# Substitutions in a minibinder against Imm1

The target is immunity protein Imm1 from Pseudonocardiaceae.

Target sequence: MVELEAWYDEEQDEAVTVRTSAELDAVLDAVIAWDGRIVVHLKPARPADTNTRRKTLDVGVHGNTGQGALVYTSPDGRWFSRATSGSDANADGRILYYYMNSDTEYPADSEIPLDVVRRAAHEYLTTGGQRPTAATWQTPPAWYPTAG

Starting binder: MPSETYPISPEERRRLRKVVGALVRRLAYDTTEEAAERLVDAVTAIDASEESLAALVHELFPGMEPGDKRWLAEDLARLARRVAAAR

This is the structural model for those sequences.
């Protein structure tokens, strides 16, 4: 059985536990309804080892536009989702997402359809923390902090 | 000698404590209440800089991976700039 912790509400004192796709959708739907570019941080609740503990998925959602963005982190690196219509994306652009009411910059070309974001989040849950294949991924842009 | 800090309300301090804790947790590390308080002091310091924040991160989280230390220090520096701008 795979369990995740979800962190997304600045008023949380404890993680929201997610075990099923339905529970994950309940969290995503609640945050989507807030209307804003909001990040839900997902991590394993009971990781088998240190490497698994460090495999996290940040799920950005923006209900008003039906878009979102993803950041996958692991001991091997950090990746952003990549929009499939790359030539019309502003490659140097930055867009603010908010985690716990604290802004963070994402590449503007990281925004993808919200249904892809959901499928990726479900895949992260069902695989127990692997980088989802539902999304196309890019390495961070030069202006973004990188693992050394 | 401790750095001088911007005056902040107890409510704003509580909010900042939660934010810095959330930033550490996002990198898959834990923090103590004492470490979170020191991070809040550092982001509210009038002379806060990426260098001072990086030094504190190194002190507080010696087991943190070097890339994660850099990411945390940069997130804290962004937070410090917002604190300064809101004065």
């Amino acid at each position: 059985m795979v369990e995740l912790e979800a962190w997304y509400d600045e008023e949380q004192d404890e993680a929201v536990t997610v075990r099923t796709s339905a529970e994950l959708d309940a969290v995503l739907d609640a945050v989507i309804a807030w209307d804003g570019r909001i990040v839900v941080h997902l991590k394993p609740a009971r990781p088998a080892d240190t490497n698994t503990r460090r495999k996290t998925l940040d799920v950005g959602v923006h209900g008003n536009t039906g878009q979102g963005a993803l950041v996958y982190t692991s001991p091997d690196g950090r990746w952003f989702s990549r929009a499939t219509s790359g030539s019309d994306a502003n490659a140097d652009g930055r867009i603010l997402y908010y985690y716990m009411n604290s802004d963070t910059e994402y590449p503007a070309d990281s925004e993808i359809p919200l249904d892809v974001v959901r499928r990726a989040a479900h895949e992260y849950l069902t695989t127990g923390g692997q980088r989802p294949t539902a999304a196309t991924w890019q390495t961070p842009p030069a202006w973004y902090p990188t693992a050394g | 000698m401790p750095s001088e800090t911007y005056p902040i309300s107890p409510e704003e301090r509580r909010r900042l404590r939660k934010v810095v804790g959330a930033l550490v947790r996002r990198l898959a590390y834990d923090t103590t209440e004492e470490a979170a308080e020191r991070l809040v002091d550092a982001v509210t310091a009038i002379d806060a800089s990426e260098e001072s924040l990086a030094a504190l991160v190194h002190e507080l989280f010696p087991g943190m991976e070097p890339g994660d230390k850099r990411w945390l220090a940069e997130d804290l520096a962004r937070l410090a700039r917002r604190v300064a701008a809101a004065r």

Every structure and outcome here is a model's prediction, not an experimental measurement.

1. Does R26K loosen the binder's hold on the target? No, the predicted hold is about the same. In the binder's first helix, Arg26 rests against the target's His41, Asp58 and Tyr99, while lysine keeps only Tyr99. A long, positively charged side chain that reaches this ring may be enough. The starting design remains the incumbent, the best so far.

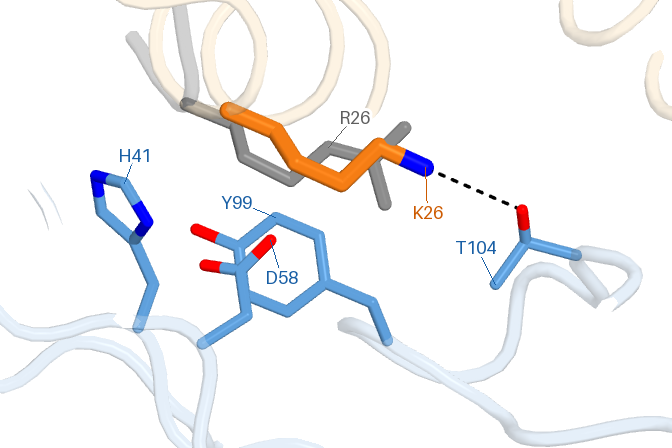
R26K near the target's His41, Asp58 and Tyr99, with the old side chain gray, the new one orange and target residues blue. These views use one predicted model apiece and draw its polar contacts as dashes; the text goes by what most predictions agree on, which may be fewer bonds.

2. What do A28E and D68Q together do to binding? Predicted binding is essentially unaltered, so neither is kept. In the loop after helix 1, Glu28 retains alanine's backbone hydrogen bond to the target's Arg53 and adds a salt bridge to its Arg54. In helix 4, Gln68 gives up aspartate's salt bridges to the target's Arg54 and Arg78, and binder Arg26 also loses contact with target Asp58. The gain and losses may cancel.

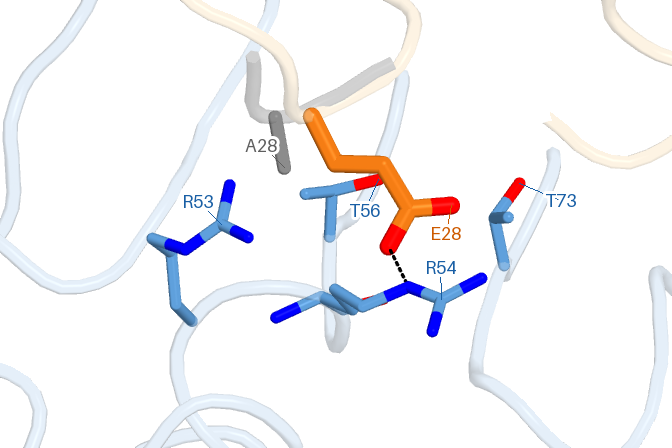
A28E beside the target's Arg53 and Arg54.

3. Would R82V disrupt binding? Yes, binding is predicted to suffer, and the incumbent stays. Arg82, in the binder's helix 4, lies against the target's Asp103 and forms a salt bridge with it. Valine is short and uncharged, so losing that pairing is a plausible cause, although the variant cannot be placed reliably on the target.

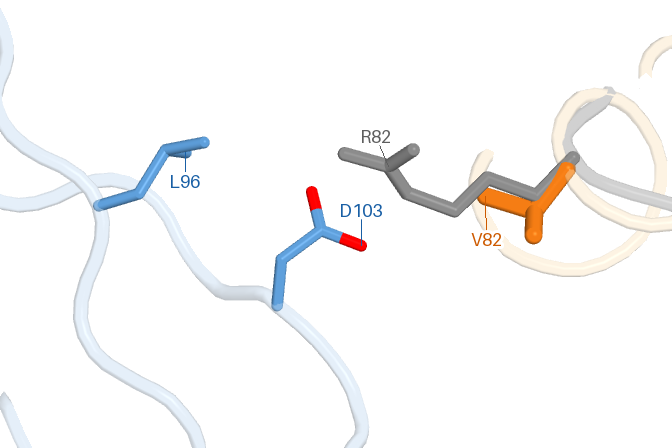
R82V near the target's Leu96 and Asp103, with the variant laid onto the earlier design's pose.

4. Do A22T, Y29M, R70E and W71Y leave affinity intact? No, predicted affinity drops, and the set is discarded. In the incumbent, helix 1's Ala22 sits against the target's Tyr99 and Met100, and helix 4's Trp71 against its Arg78, Tyr144 and Pro145. Binder Tyr29 and Arg70 only graze the target. Threonine may crowd the first site, or tyrosine fit the second poorly, but the variant's position is uncertain and no single substitution can be blamed.

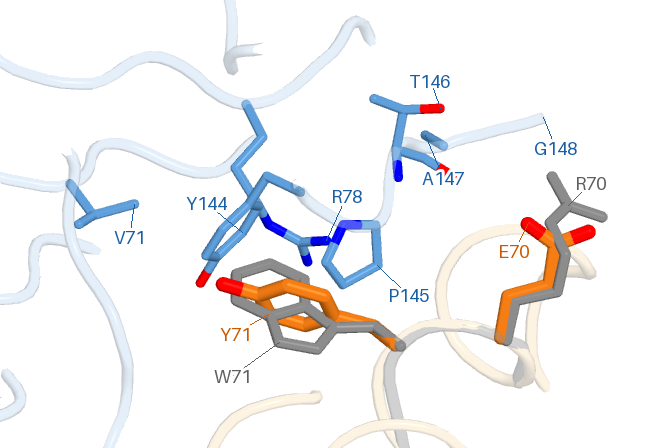
W71Y and R70E near the target's Arg78 and Tyr144 to Gly148, with the variant laid onto the earlier design's pose.

5. Should we expect R70Q with R78E to boost binding? No, expect a decline, which leaves the incumbent in place. Both arginines belong to the binder's helix 4: Arg70 brushes the target's C-terminal tail, and Arg78 its Thr104. Such light contacts do not explain the result, and no dependable binding mode emerges. One possibility is that Glu78 is repelled by the target's nearby Asp103.

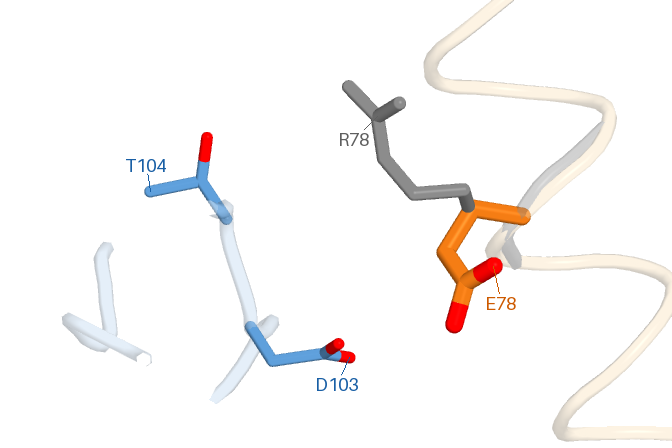
R78E near the target's Asp103 and Thr104, with the variant laid onto the earlier design's pose.

6. Does R26V weaken binding? Yes, in the prediction it does, and it is dropped. The variant has no well-defined placement to compare with arginine's contacts to the target's His41, Asp58 and Tyr99. Since lysine is tolerated here, valine probably lacks the necessary reach, the positive charge, or both.

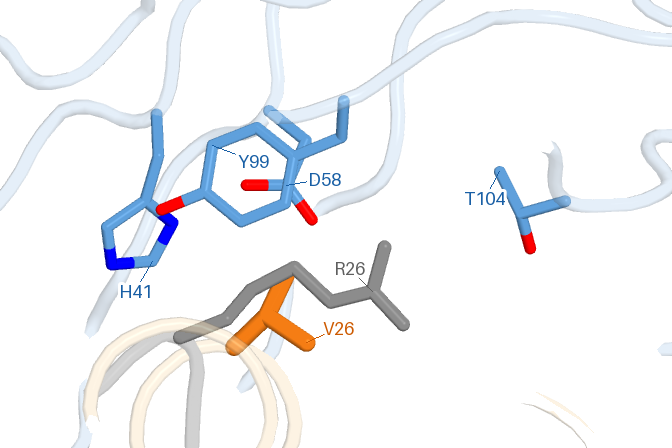
R26V with the target's His41, Asp58, Tyr99 and Thr104.

7. Do R26Y and D68E reduce the binder's hold? Yes, the modelled hold is reduced, and the pair is set aside. Tyrosine puts a rigid, neutral ring where binder Arg26 approaches the target's Asp58. Glu68 keeps the charge that pairs with the target's Arg54 and Arg78 but carries it farther out. The tyrosine is a reasonable suspect given the valine result, but the substitutions are not separated and the complex is too uncertain to decide.

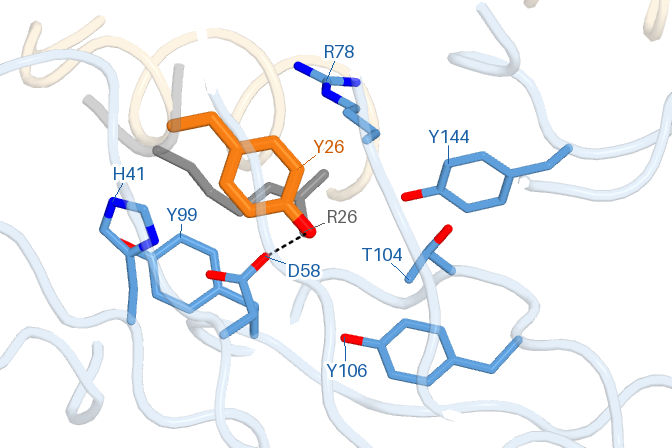
R26Y among target residues including His41, Asp58 and Tyr99.

8. What is the consequence of A22D for binding? Predicted binding is reduced, so alanine stays. The methyl group of binder Ala22 nestles against the target's Tyr99 and Met100. Aspartate would bring extra bulk and a charge to this largely nonpolar spot, which may be why the variant finds no convincing fit.

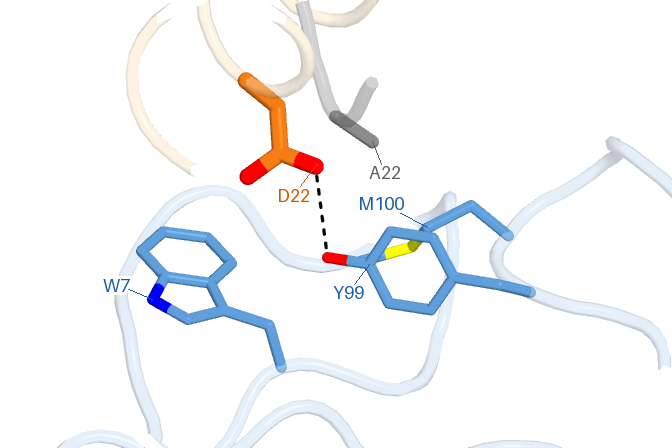
A22D beside the target's Trp7, Tyr99 and Met100.

9. Would R25W with R26V disrupt binding? Yes, the prediction is for poorer binding, and neither is adopted. Helix 1 gives up Arg25, which lies on the target's Trp7, along with Arg26, and the resulting placement is unreliable. R26V is already unfavorable alone, so this trial shows only that tryptophan at 25 does not rescue it.

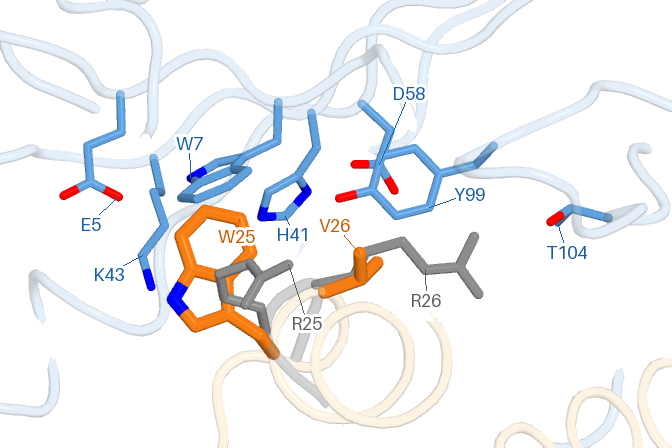
R25W and R26V near the target's Trp7, His41, Asp58 and Tyr99.

10. Does G67H leave affinity intact? Yes, predicted affinity is about the same, and the incumbent is retained. Gly67, in the binder's helix 4, is only loosely in touch with the target's tail, whereas histidine leans on Ala147 there. This edge of the interface seems to have room for a ring without rewarding it.

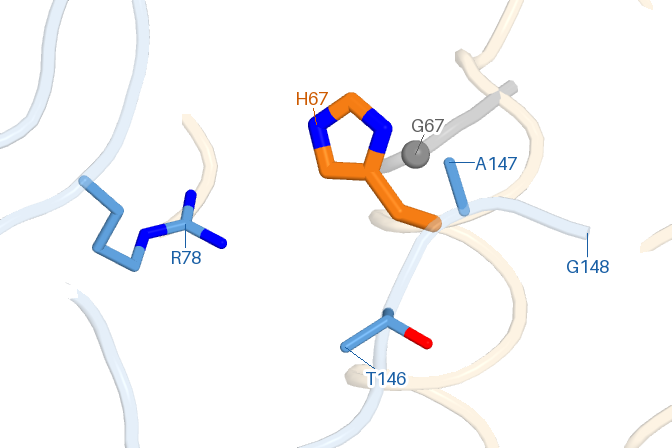
G67H beside the target's Thr146, Ala147 and Gly148.

11. Should we expect F61Y with E74R to boost binding? Yes, a large boost is predicted, and this variant becomes the incumbent. In helix 4, Arg74 keeps glutamate's contact with the target's Pro145 and adds a salt bridge to Glu105 and a hydrogen bond to the Trp143 backbone, despite approaching the target's positive Arg94. Elsewhere, binder Arg15 pairs with target Glu11, and binder Trp71 gains contact with target Thr146. Loop position 61 makes no consistent target contact before or after. The contacts point toward Arg74, but neither substitution is tested alone.

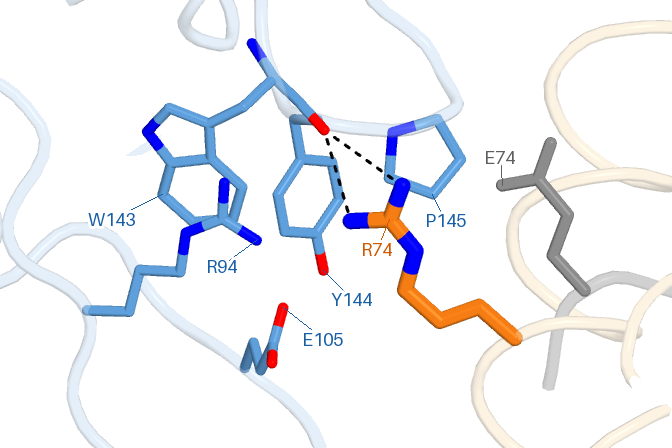
E74R with the target's Arg94, Glu105, Trp143 and Pro145.

12. Do K18Q, V19I, R25K and R78K weaken binding? Yes, predicted binding is far weaker, and all are discarded. In the incumbent, helix 1's Lys18 hydrogen-bonds to the backbone of the target's Glu10 and Gln12 and forms a salt bridge with Asp13. Binder Arg78 now pairs with the target's Asp103 and Glu105, while Val19 and Arg25 touch only lightly. Removing Lys18's charge from an acidic loop is a likely cost, and Lys78 may not reproduce arginine's pairings. Without a trustworthy complex, both remain inferences.

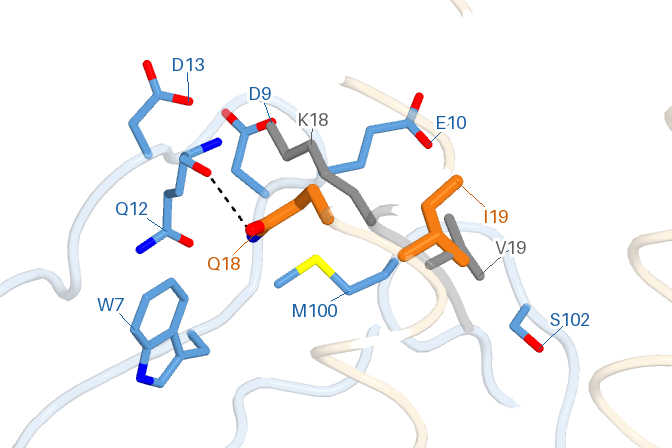
K18Q and V19I near the target's Glu10, Gln12, Asp13, Met100 and Ser102.

13. Do P7N, V19I, H58Q and W71Q loosen the hold? Yes, the computed hold is much reduced, so the incumbent stands. Binder Pro7 and His58 make no regular target contact, and Val19 very little. Trp71, however, lies against the target's Arg78 and Tyr144 to Thr146, with hydrogen bonds to Thr104 and Tyr144. Losing its ring may be the main cost. Yet the variant has no clear binding mode, and V19I, shared with the previous trial, cannot be cleared.

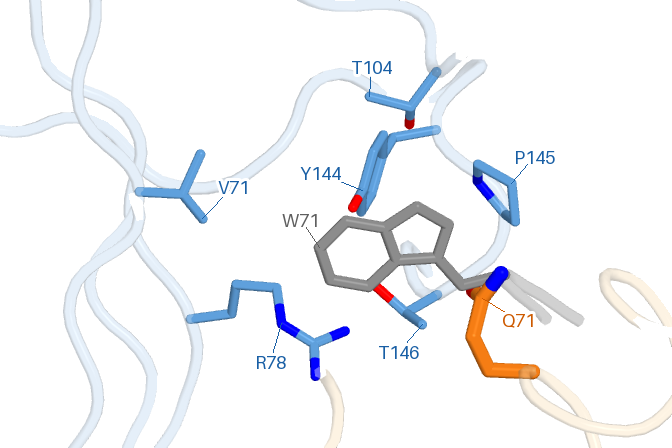
W71Q among the target's Arg78, Thr104, Tyr144, Pro145 and Thr146.

14. How does A28G affect binding? Predicted binding is enhanced, and Gly28 joins the incumbent. Alanine in this binder loop rests on the target's Arg54, whereas glycine makes a backbone-to-backbone hydrogen bond with it. Removing the methyl group plausibly lets the loop turn or approach more closely. The gain comes even though binder Arg15 loses its salt bridge to target Glu11.

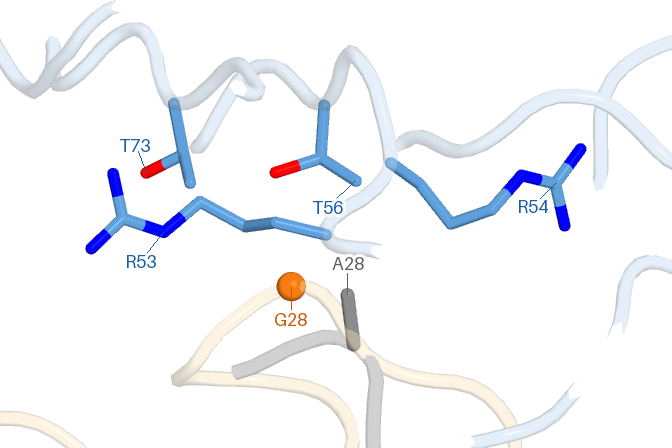
A28G beside the target's Arg53 and Arg54.

15. Would K18R, R25E, D30E and R74E disrupt binding? Yes, binding is predicted to worsen, and none is kept. Binder Arg18 still pairs with the target's Asp13 and lies more broadly along that loop. Glu25 trades contact with the target's Trp7 for a salt bridge to Lys43. In the binder's loop, Glu30 preserves salt bridges to the target's Lys43 and Arg54 but loses a hydrogen bond to the Ala48 backbone. Glu74 leaves the target's Pro145, arginine's remaining partner in the incumbent. Reversing E74R may matter, though its effect is not isolated. Added contacts need not mean a better design.

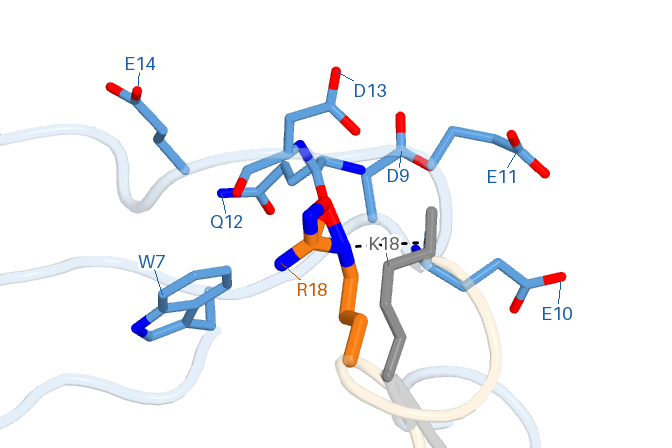
K18R beside the target's Trp7 and Asp9 to Glu14.

16. Do V19D, R26K, E65I and W71H leave affinity unchanged? No, predicted affinity increases, and all four enter the incumbent. Asp19 hydrogen-bonds to the target's Asn101, which valine only skims. In a binder loop, Ile65 settles against the target's Arg53, where glutamate makes scant contact. Lys26 keeps the target's Tyr99 but loses a hydrogen bond to Thr104, and His71 keeps its Tyr144 and Pro145 but not Thr146. The gains at 19 and 65 may outweigh these losses, though the credit belongs to the set.

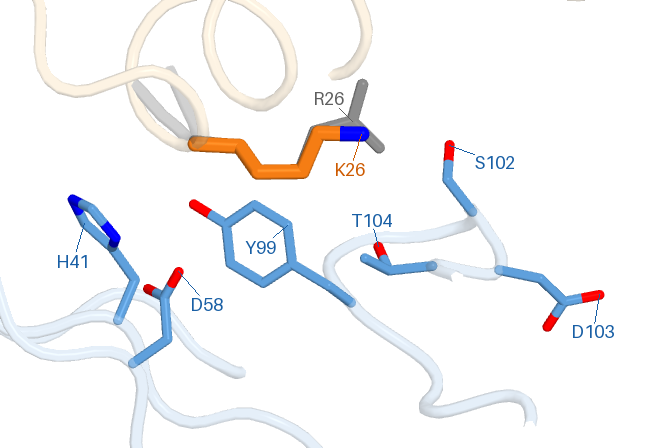
R26K with the target's His41, Asp58, Tyr99 and Thr104.

This last variant is the best overall. It carries V19D, R26K, A28G, F61Y, E65I, W71H and E74R, and is predicted to bind far better than the start, with a confidently modelled interface.

Final binder: MPSETYPISPEERRRLRKDVGALVRKLGYDTTEEAAERLVDAVTAIDASEESLAALVHELYPGMIPGDKRHLARDLARLARRVAAAR

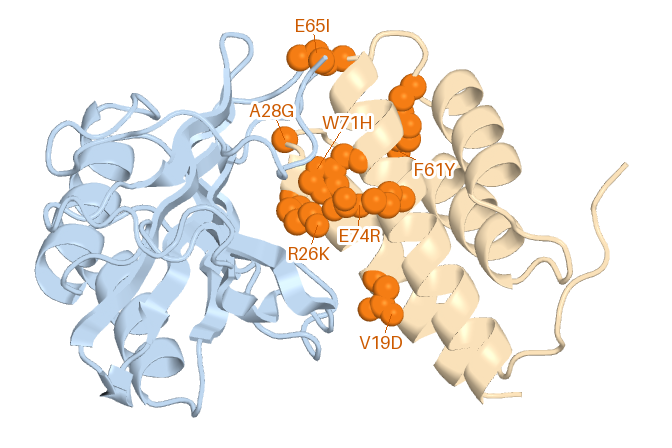
The whole final complex, with the target pale blue, the binder pale orange and side chains that differ from the start as orange spheres.

What does this target want from a binder? Along helix 1, the predictions favor positive side chains at 14, 15 and 18 facing the target's Glu11 and Asp13. They favor a small nonpolar residue at 22 against its Tyr99 and Met100, and arginine or lysine at 26. The best design also has Arg25 on the target's Trp7 and Asp19 bonded to its Asn101.

Opposite the target's basic Arg53 and Arg54 loop, glycine is favored at binder position 28. The final model surrounds that loop with acidic Asp30 and Asp68, and with packing from Tyr29, Tyr61 and Ile65, though none of these is tested alone.

On helix 4, the favored designs place tryptophan or histidine at 71 against the target's Tyr144 and Pro145, and keep arginine at 74, 78 and 82. The clearest things to avoid, each predicted to weaken binding on its own, are aspartate at 22 and valine at 26 or 82. Removing the charge at 18, placing an acid at 74 or 78, and using glutamine or tyrosine at 71 are also suspect, but only on the evidence of combined substitutions.